# Editing an antibody against a NIPSNAP domain-containing protein

The target, from Gammaproteobacteria: MKQLRIYTLKDKNTAETYFHHHWPKHLISLPKFGIFINNVYLGTDDQASQVIAIVTLPDGCDPHALNQEYMRSEEFKADMEGFDISGIIRVEEISLETTLF

The starting antibody Fv: VH: EVQLVESGGGLVQPGGSLRLSCAASGFEFIFAHIHWVRQSPGKGLEWVARIEPFEEKTRYADSVKGRFTISADTSKNTAYLQMNSLRAEDTAIYYCSRYVVGPDGDESYWGQGTLVTVSS VL: DIQMTQSPILLSASVGDRVTITCRASQDIDDELAWYQQRTNGSPRLLIYSASNLASGVPSRFSGSRSGTDFTLTISSLQPEDEADYYCQQEYSDVLTFGAGTKVEIK

In silico complex, binder last:
């Protein structure tokens, strides 16, 4: 199933750092948890403090539980080395049914 | 919505021990900084301890170092304050709180508090 | 530890009055000072962060300012709901400290 993830960071510079420096590392670590990355976006204007991802999760998983397992993992901890983790202030998970096209 | 709910307060004799809990919901607990702050009856606020669950970092006020231990269980979204060698001056309402720096300004969230009474 | 000396301890004023509360840090803390309000039987509420920025949902009659190590909370026109205890807190050090508090009473 597909999921929209919205990461809200404390400010624009933190969002840019997360997107450019740390999210590329997630491209390696997320698949180890069965999570496929469809796309990752950096927000603009009023959303410049946000990073937005579309991912595909394994069928039959509990999406919230899987994401919590990943964020507690040594893989995620390694990806986030040198990042002020308190700068991630909210993570929204929105389940998606299907695409129009 | 963000919620912080303290529990575990009560009456205890000097030299005794007590463990407080702070159950958290509505935010990413593992990324947060969680504080314990106490308020003595008729007195002001006193910061007690902080934990950063992701990096497992802790800090304590001098008045409680060596006697109190802050900890967190990220699988339960719960912070704890283990209080040992309790003294009469530890009598207070204990709050847990979260402070957030965000793009639309800073926010502070507090629980309702739990009363700890240390008396013979 | 950084000591925060808050004054006055008690302030009695009428609705509509301008109220000023001061807090002095024992050392330079930049702008890393917050002001909290606590109504009777309530939990603390953030009013001002970084010395002068108004927190979300706080009425514009509240303001904060800094001069060196002296910090001021001002209520431009006191309202009945402003009857509360007020605390400053420094966030400069890893060991956080509060002022002793100011009780604001309505005459």
């Amino acid at each position: 199933m597909k999921q929209l993830r919205i990461y809200t960071l404390k400010d624009k510079n933190t969002a840019e750092t997360y997107f450019h420096h740390h999210w590329p590392k997630h491209l390696i670590s997320l698949p180890k948890f069965g999570i496929f990355i469809n796309n990752v976006y950096l927000g603009t204007d009023d959303q410049a403090s946000q990073v937005i991802a579309i991912v595909t999760l394994p069928d039959g998983c509990d999406p919230h539980a899987l994401n919590q397992e990943y964020m507690r993992s040594e893989e995620f901890k390694a990806d986030m080395e040198g990042f002020d983790i308190s700068g991630i202030i909210r993570v929204e998970e929105i389940s998606l049914e299907t695409t129009l096209f | 919505e963000v919620q912080l709910v303290e529990s575990g307060g009560g009456l205890v004799q000097p030299g005794g021990s007590l463990r407080l809990s702070c159950a958290a919901s509505g935010f990413e607990f593992i990324f947060a900084h969680i504080h314990w702050v106490r308020q003595s009856p008729g007195k002001g606020l006193e910061w007690v301890a902080r934990i950063e669950p992701f990096e497992e970092k802790t800090r304590y006020a001098d008045s409680v170092k060596g006697r109190f231990t802050i900890s967190a269980d990220t699988s339960k979204n719960t912070a704890y304050l283990q209080m040992n060698s309790l003294r009469a001056e530890d009598t207070a309402i204990y709050y847990c709180s979260r402070y957030v720096v965000g793009p639309d300004g800073d926010e502070s969230y507090w629980g309702q508090g739990t009363l700890v009474t240390v008396s013979s | 530890d950084i000591q925060m000396t808050q004054s006055p301890i008690l302030l009695s004023a009428s609705v509509g009055d301008r109220v000023t509360i001061t807090c002095r840090a024992s050392q330079d803390i930049d702008d890393e000072l917050a002001w909290y309000q606590q109504r009777t039987n309530g939990s603390p509420r953030l009013l001002i962060y970084s010395a002068s920025n108004l927190a979300s949902g706080v009425p514009s009659r509240f303001s904060g300012s800094r001069s060196g190590t002296d910090f001021t909370l001002t209520i431009s026109s006191l309202q009945p709901e402003d009857e509360a205890d007020y605390y400053c807190q420094q966030e400069y050090s890893d060991v956080l400290t509060f002022g002793a508090g100011t009780k604001v009473e309505i005459k």

Numbering runs sequentially along each chain. Every structure and binding effect here, however plausible, is computed rather than measured.

The site includes the target's helical Met71, Arg72, Phe76, Lys77, Met80, Ile85 and Ser86, loop residues Lys10, Asp11 and Ile88, and strand residues Ile89 to Val91. Heavy-chain CDR-H1 and CDR-H2 meet the helices, while CDR-H3 reaches Lys10 and Ile89. The starting design is our first running best.

## Heavy-chain p.Phe54Ile

Is there any binding benefit from p.Phe54Ile? None; it is predicted to be a major liability. In CDR-H2, Phe54 lies against the target's Phe76, Lys77, Met80 and Ile85. The variant cannot be placed reliably, suggesting that isoleucine is no substitute for a broad ring.

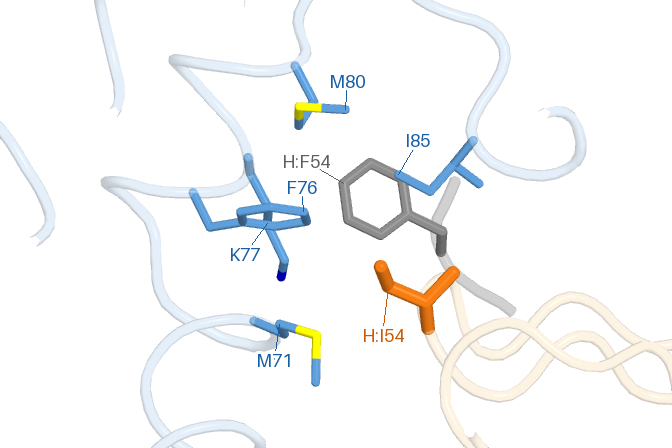
Heavy-chain p.Phe54Ile, old side chain gray and new orange, with target Met71, Phe76, Lys77, Met80 and Ile85 in blue. Throughout, dashed lines are the polar contacts of just the one model drawn; some don't hold up in repeat predictions, and the text doesn't count them.

## Heavy-chain p.Arg98Ile

If we swap in p.Arg98Ile, does the binder hold on differently? Yes, its predicted hold is far weaker. Arg98, in CDR-H3, only grazes target Ile89, yet the variant has no dependable pose. So light a contact doesn't explain the loss.

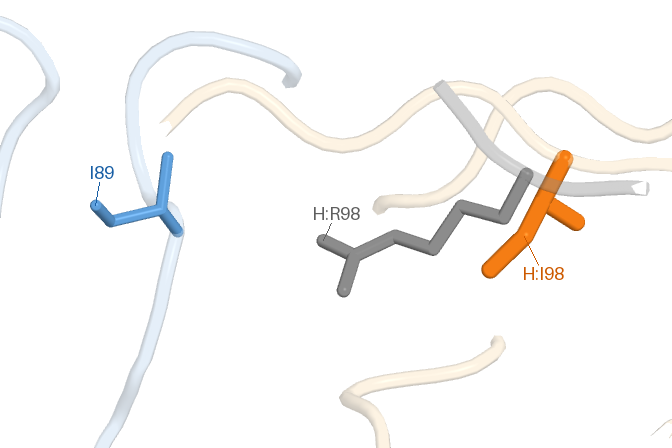
Heavy-chain p.Arg98Ile beside target Ile89.

## Heavy-chain p.Val101Ile + p.Glu107Tyr + light-chain p.Asp94Glu

Are these edits likely to strengthen binding? No, they are predicted to be about neutral. Heavy-chain Ile101 rests on target Lys10 as valine did. Heavy-chain position 107 and light-chain position 94, in CDR-L3, have no lasting target contact before or after.

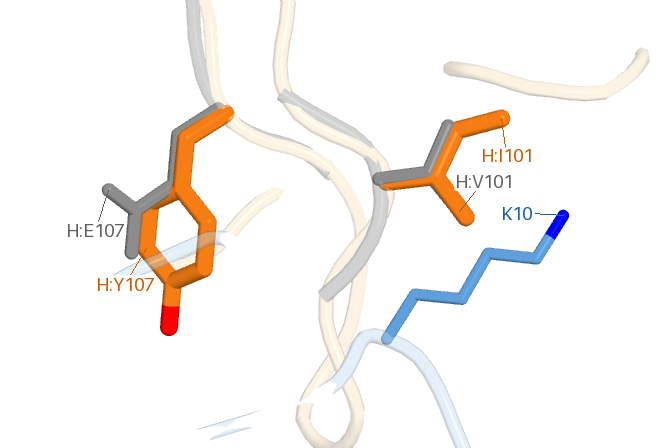
Heavy-chain p.Val101Ile + p.Glu107Tyr with target Lys10.

## Heavy-chain p.Phe54Val + p.Arg98Gln + p.Val101Asp

Does the binder bind better with these edits? No, far worse in the prediction, with no trustworthy pose. They replace the ring on target Phe76, the arginine near Ile89 and the valine on Lys10 together, so we cannot divide the blame.

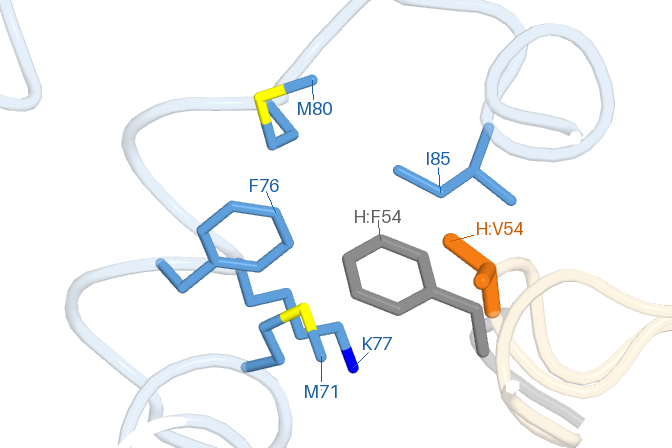
Heavy-chain p.Phe54Val, laid onto the earlier design's pose, with target Met71, Phe76, Lys77, Met80 and Ile85.

## Heavy-chain p.Gly102Tyr

Does p.Gly102Tyr bring any benefit? None; it is a predicted liability. Glycine skims the target's Lys10 and Ile89. Tyrosine packs against Ile89, but heavy-chain Pro103 leaves Lys10, so the bulk may displace CDR-H3.

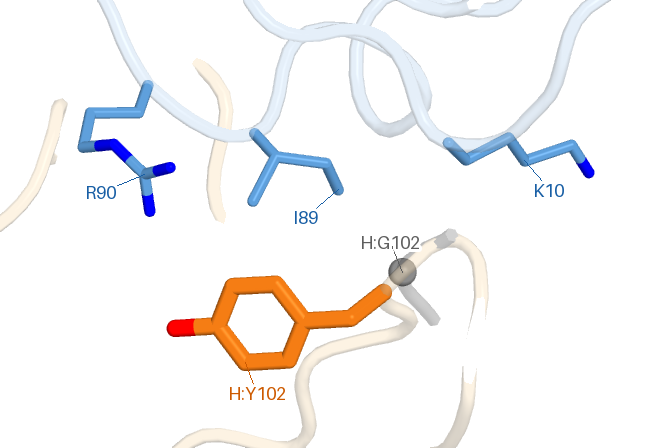
Heavy-chain p.Gly102Tyr with target Lys10, Ile89 and Arg90.

## Heavy-chain p.Ile30Tyr

Does p.Ile30Tyr change the binder's hold? Yes, it is predicted to hold on better, and becomes the running best. Both side chains, in CDR-H1, lie against target Arg72, but an aromatic face may suit arginine's flat, charged tip better. The gain comes although heavy-chain Glu28 stops packing against target Val91 and heavy-chain Glu55 nears the similarly charged target Asp84.

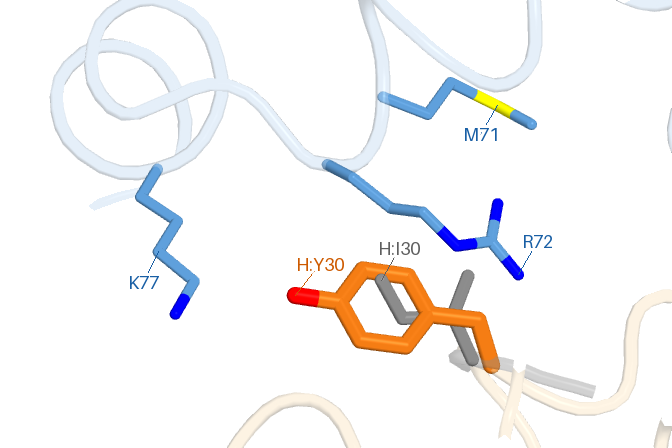
Heavy-chain p.Ile30Tyr with target Met71, Arg72 and Lys77.

## Heavy-chain p.Val101Trp

Is p.Val101Trp likely to strengthen binding? No, it is predicted to weaken it. Tryptophan keeps valine's contact with target Lys10 and adds Ser86, but heavy-chain Pro103 loses the target's Lys10 and Ser49. The large ring seems to cost its neighbor more than it gains.

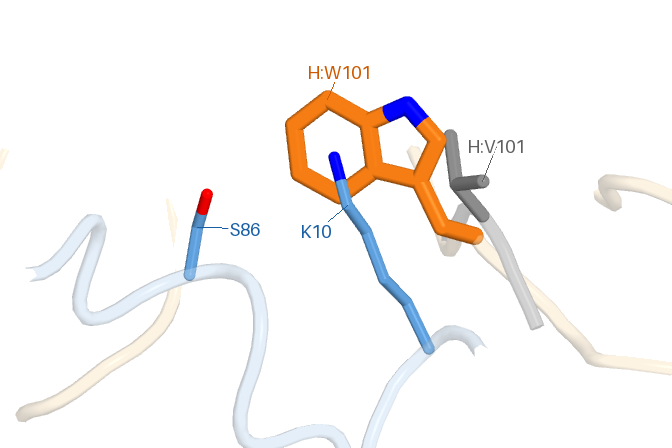
Heavy-chain p.Val101Trp with target Lys10 and Ser86.

## Heavy-chain p.Arg98Trp

Is binding better with p.Arg98Trp? No, it is modelled as far worse. Tryptophan packs against target Ile89, which arginine only brushed, and heavy-chain Glu28 gains a backbone hydrogen bond there. However, heavy-chain Pro103 comes off the target's Lys10 and Ser49, perhaps because this loop accommodates the ring poorly.

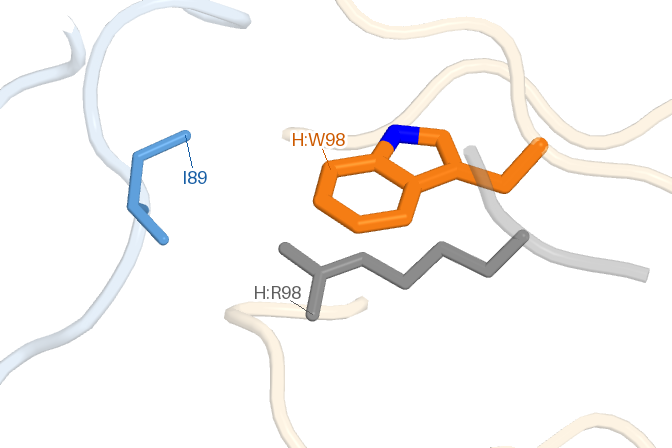
Heavy-chain p.Arg98Trp beside target Ile89.

## Heavy-chain p.Gly102Ser

Is anything gained from p.Gly102Ser? The prediction shows no real benefit or harm. Like glycine, serine just skims the target's Lys10 and Ile89, and is apparently small enough to leave the loop undisturbed.

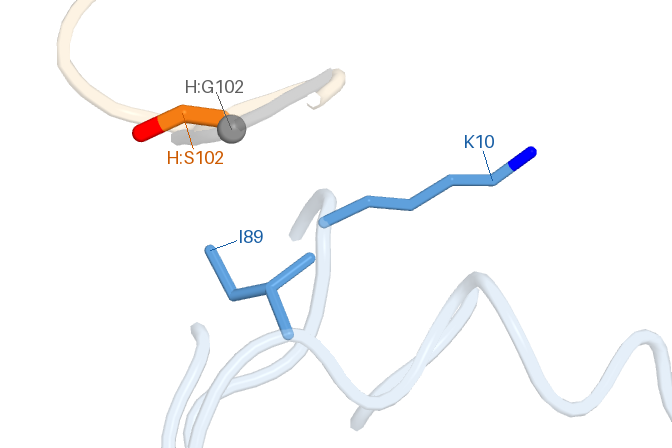
Heavy-chain p.Gly102Ser with target Lys10 and Ile89.

## Heavy-chain p.Tyr30Arg

With p.Tyr30Arg swapped in, is the hold any different? Yes, it is predicted to be far weaker, and the pose becomes uncertain. A positive charge replaces the ring against target Arg72, so repulsion is a plausible cause.

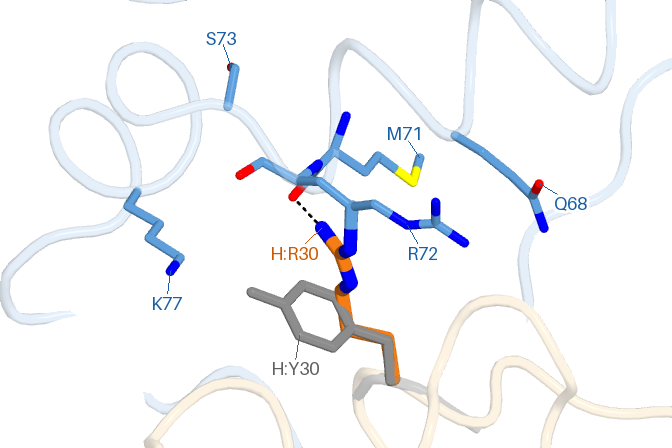
Heavy-chain p.Tyr30Arg with target Gln68, Met71, Arg72, Ser73 and Lys77.

## Heavy-chain p.Phe31Leu

Should p.Phe31Leu strengthen binding? No, it is expected to weaken it greatly. Phe31, in CDR-H1, nestles among the target's Met71, Phe76, Ile85 and Ile88; leucine keeps all but Phe76. Heavy-chain Tyr30 gains target Met71, while heavy-chain His33 loses target Ser86. This pocket appears to need a ring's reach as well as hydrophobicity.

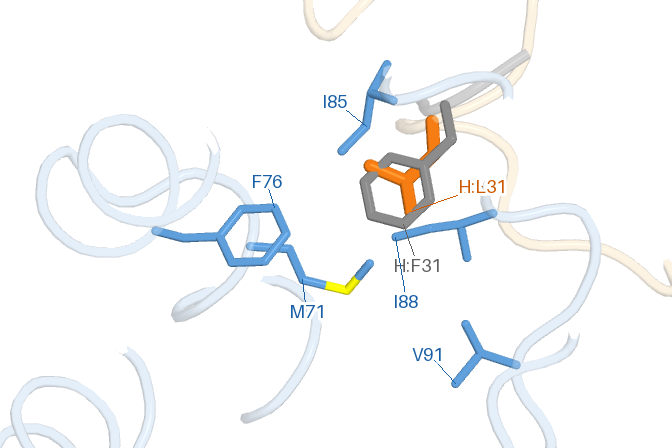
Heavy-chain p.Phe31Leu with target Met71, Phe76, Ile85, Ile88 and Val91.

## Heavy-chain p.Phe31Gly + p.Glu56Met + p.Val101Leu

Does this variant bind better? No, it is computed to be far worse, with no reliable placement. It removes the pocket-filling ring and heavy-chain Glu56's salt bridge to target Lys77, and enlarges the side chain on target Lys10. The missing ring is a suspect, but no edit is isolated.

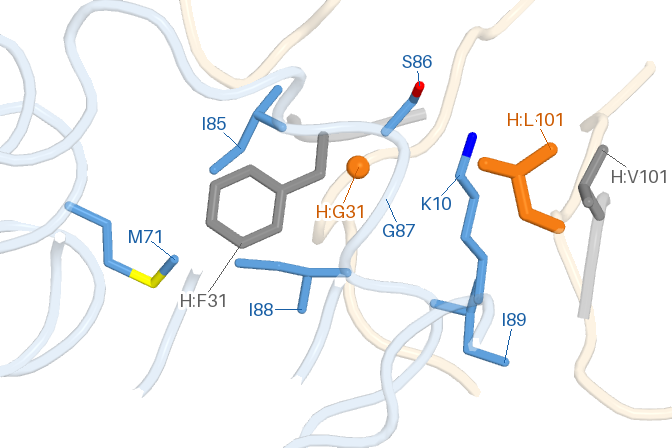
Heavy-chain p.Phe31Gly + p.Val101Leu with target Lys10, Met71 and Ile85 through Ile89.

## Heavy-chain p.Glu28Ser + p.Glu55Asp + p.Arg98His

Do these edits offer any benefit? None; together they are a severe predicted liability. Previously, Glu28 hydrogen-bonds to target Gln68, Glu55 sits near Asp84, and Arg98 grazes Ile89. Without a credible new pose, we cannot tell which change matters.

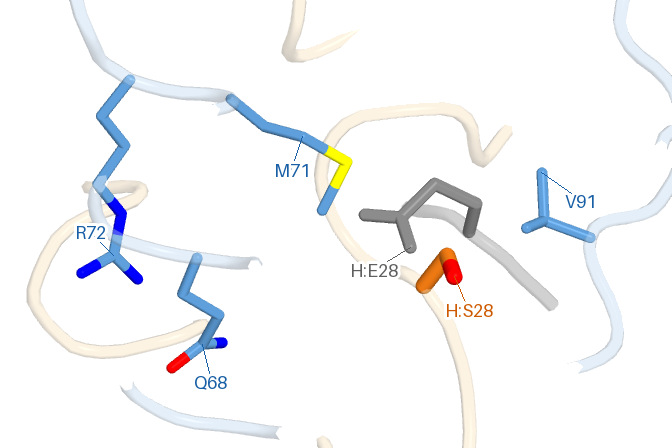
Heavy-chain p.Glu28Ser with target Gln68, Met71, Arg72 and Val91.

## Heavy-chain p.Phe31Asp

If we swap in p.Phe31Asp, does the hold change? Yes, the predicted hold drops sharply, and no convincing pose emerges. Aspartate is short and charged, so it probably both underfills the target's oily pocket and is costly to bury.

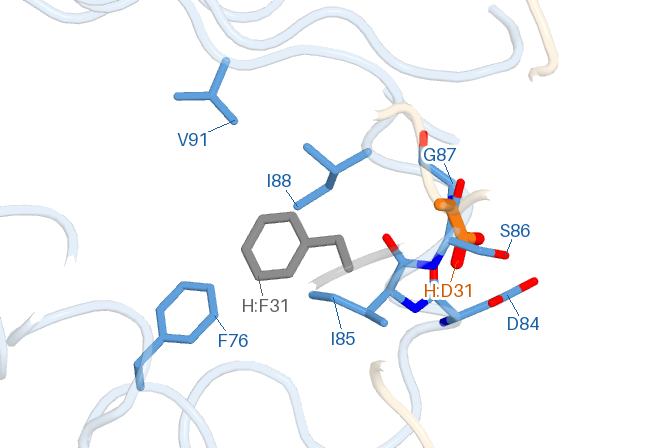
Heavy-chain p.Phe31Asp, laid onto the earlier design's pose, with target Phe76, Asp84 through Ile88, and Val91.

## Heavy-chain p.Gly102Ser + p.Glu107Phe + p.Ser108Asn

Is this CDR-H3 variant likely to strengthen binding? Yes, the prediction says so, making it the running best. Where glycine only skimmed, Ser102 packs against target Lys10 and hydrogen-bonds to its backbone. Phe107 covers the target's Lys10 and Ile89, which glutamate never steadily touched; position 108 still has no stable contact.

Elsewhere, heavy-chain Glu28 and Arg98 gain hydrogen bonds to the target backbone at Ile89 and Ser86 respectively. Heavy-chain Val100 gains target Lys10, while Pro103 lets go of Lys10 and Ser49. Serine alone was neutral, and tyrosine at 107 made no steady contact earlier, so the credit stays with the combination.

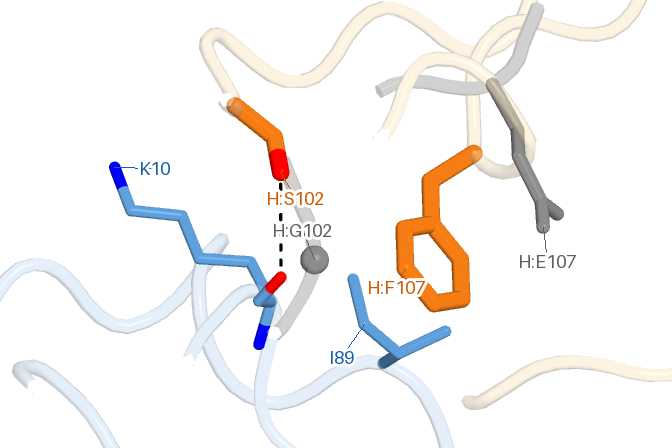
Heavy-chain p.Gly102Ser + p.Glu107Phe, the old binder laid onto the new pose, with target Lys10 and Ile89.

## Heavy-chain p.Arg98Trp

Does the binder bind better with p.Arg98Trp now? Yes, it is predicted to, and this becomes the running best. Tryptophan gives up arginine's hydrogen bonds to the target backbone at Ser86 and Ile89 but still packs against Ile89. Heavy-chain Glu28 regains target Val91, and heavy-chain Glu55 escapes target Asp84's charge. Since this edit fared badly before, the altered CDR-H3 presumably accommodates the ring.

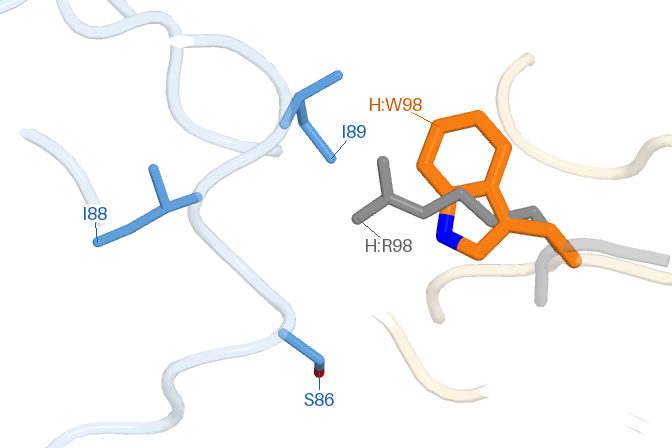
Heavy-chain p.Arg98Trp with target Ser86, Ile88 and Ile89.

## Heavy-chain p.Trp98Ile

Is there any benefit from p.Trp98Ile? None; it is a large predicted liability. Isoleucine loses steady contact with target Ile89. Heavy-chain Phe107 loses target Lys10, heavy-chain Glu28 loses target Val91, and the like-charge encounter with target Asp84 returns. Isoleucine may be too short to support this arrangement.

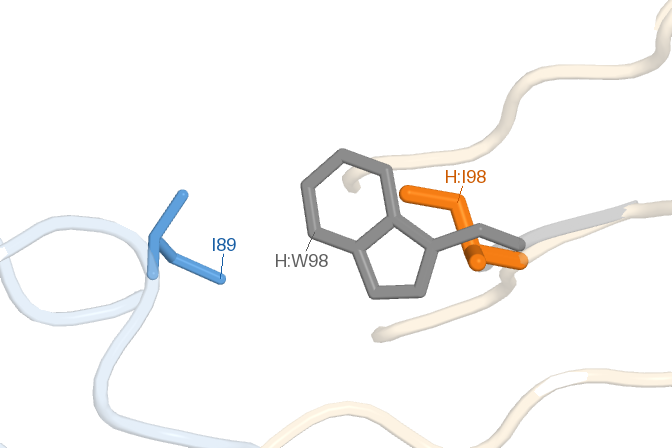
Heavy-chain p.Trp98Ile beside target Ile89.

## What this target wants

The overall best carries heavy-chain p.Ile30Tyr + p.Arg98Trp + p.Gly102Ser + p.Glu107Phe + p.Ser108Asn. It is predicted to bind far better than the start, in a confidently modelled pose.

Its sequence: VH: EVQLVESGGGLVQPGGSLRLSCAASGFEFYFAHIHWVRQSPGKGLEWVARIEPFEEKTRYADSVKGRFTISADTSKNTAYLQMNSLRAEDTAIYYCSWYVVSPDGDFNYWGQGTLVTVSS VL: DIQMTQSPILLSASVGDRVTITCRASQDIDDELAWYQQRTNGSPRLLIYSASNLASGVPSRFSGSRSGTDFTLTISSLQPEDEADYYCQQEYSDVLTFGAGTKVEIK

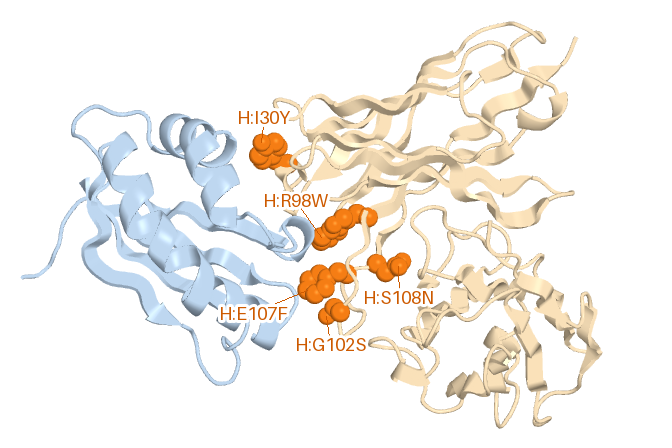
The whole final complex, target pale blue and binder pale orange, with side chains that differ from the start as orange spheres.

The predictions favor heavy-chain aromatics: Phe31 in the target's Met71, Phe76, Ile85 and Ile88 pocket, Phe54 against Phe76, Lys77 and Ile85, and Tyr30 on Arg72. Around the target's Lys10 and Ile89, they favor heavy-chain Ser102, Phe107 and Asn108 as a set, with Trp98 helping only once that set is present. Heavy-chain Glu28 bonding to the target strand and Glu56 pairing with target Lys77 complete the picture, though neither is tested alone.

On the heavy chain, the predictions argue against smaller replacements for the rings at 31 and 54, positive charge at 30, isoleucine at 98, and bulky aromatics at 101 or 102, where modest side chains fare better.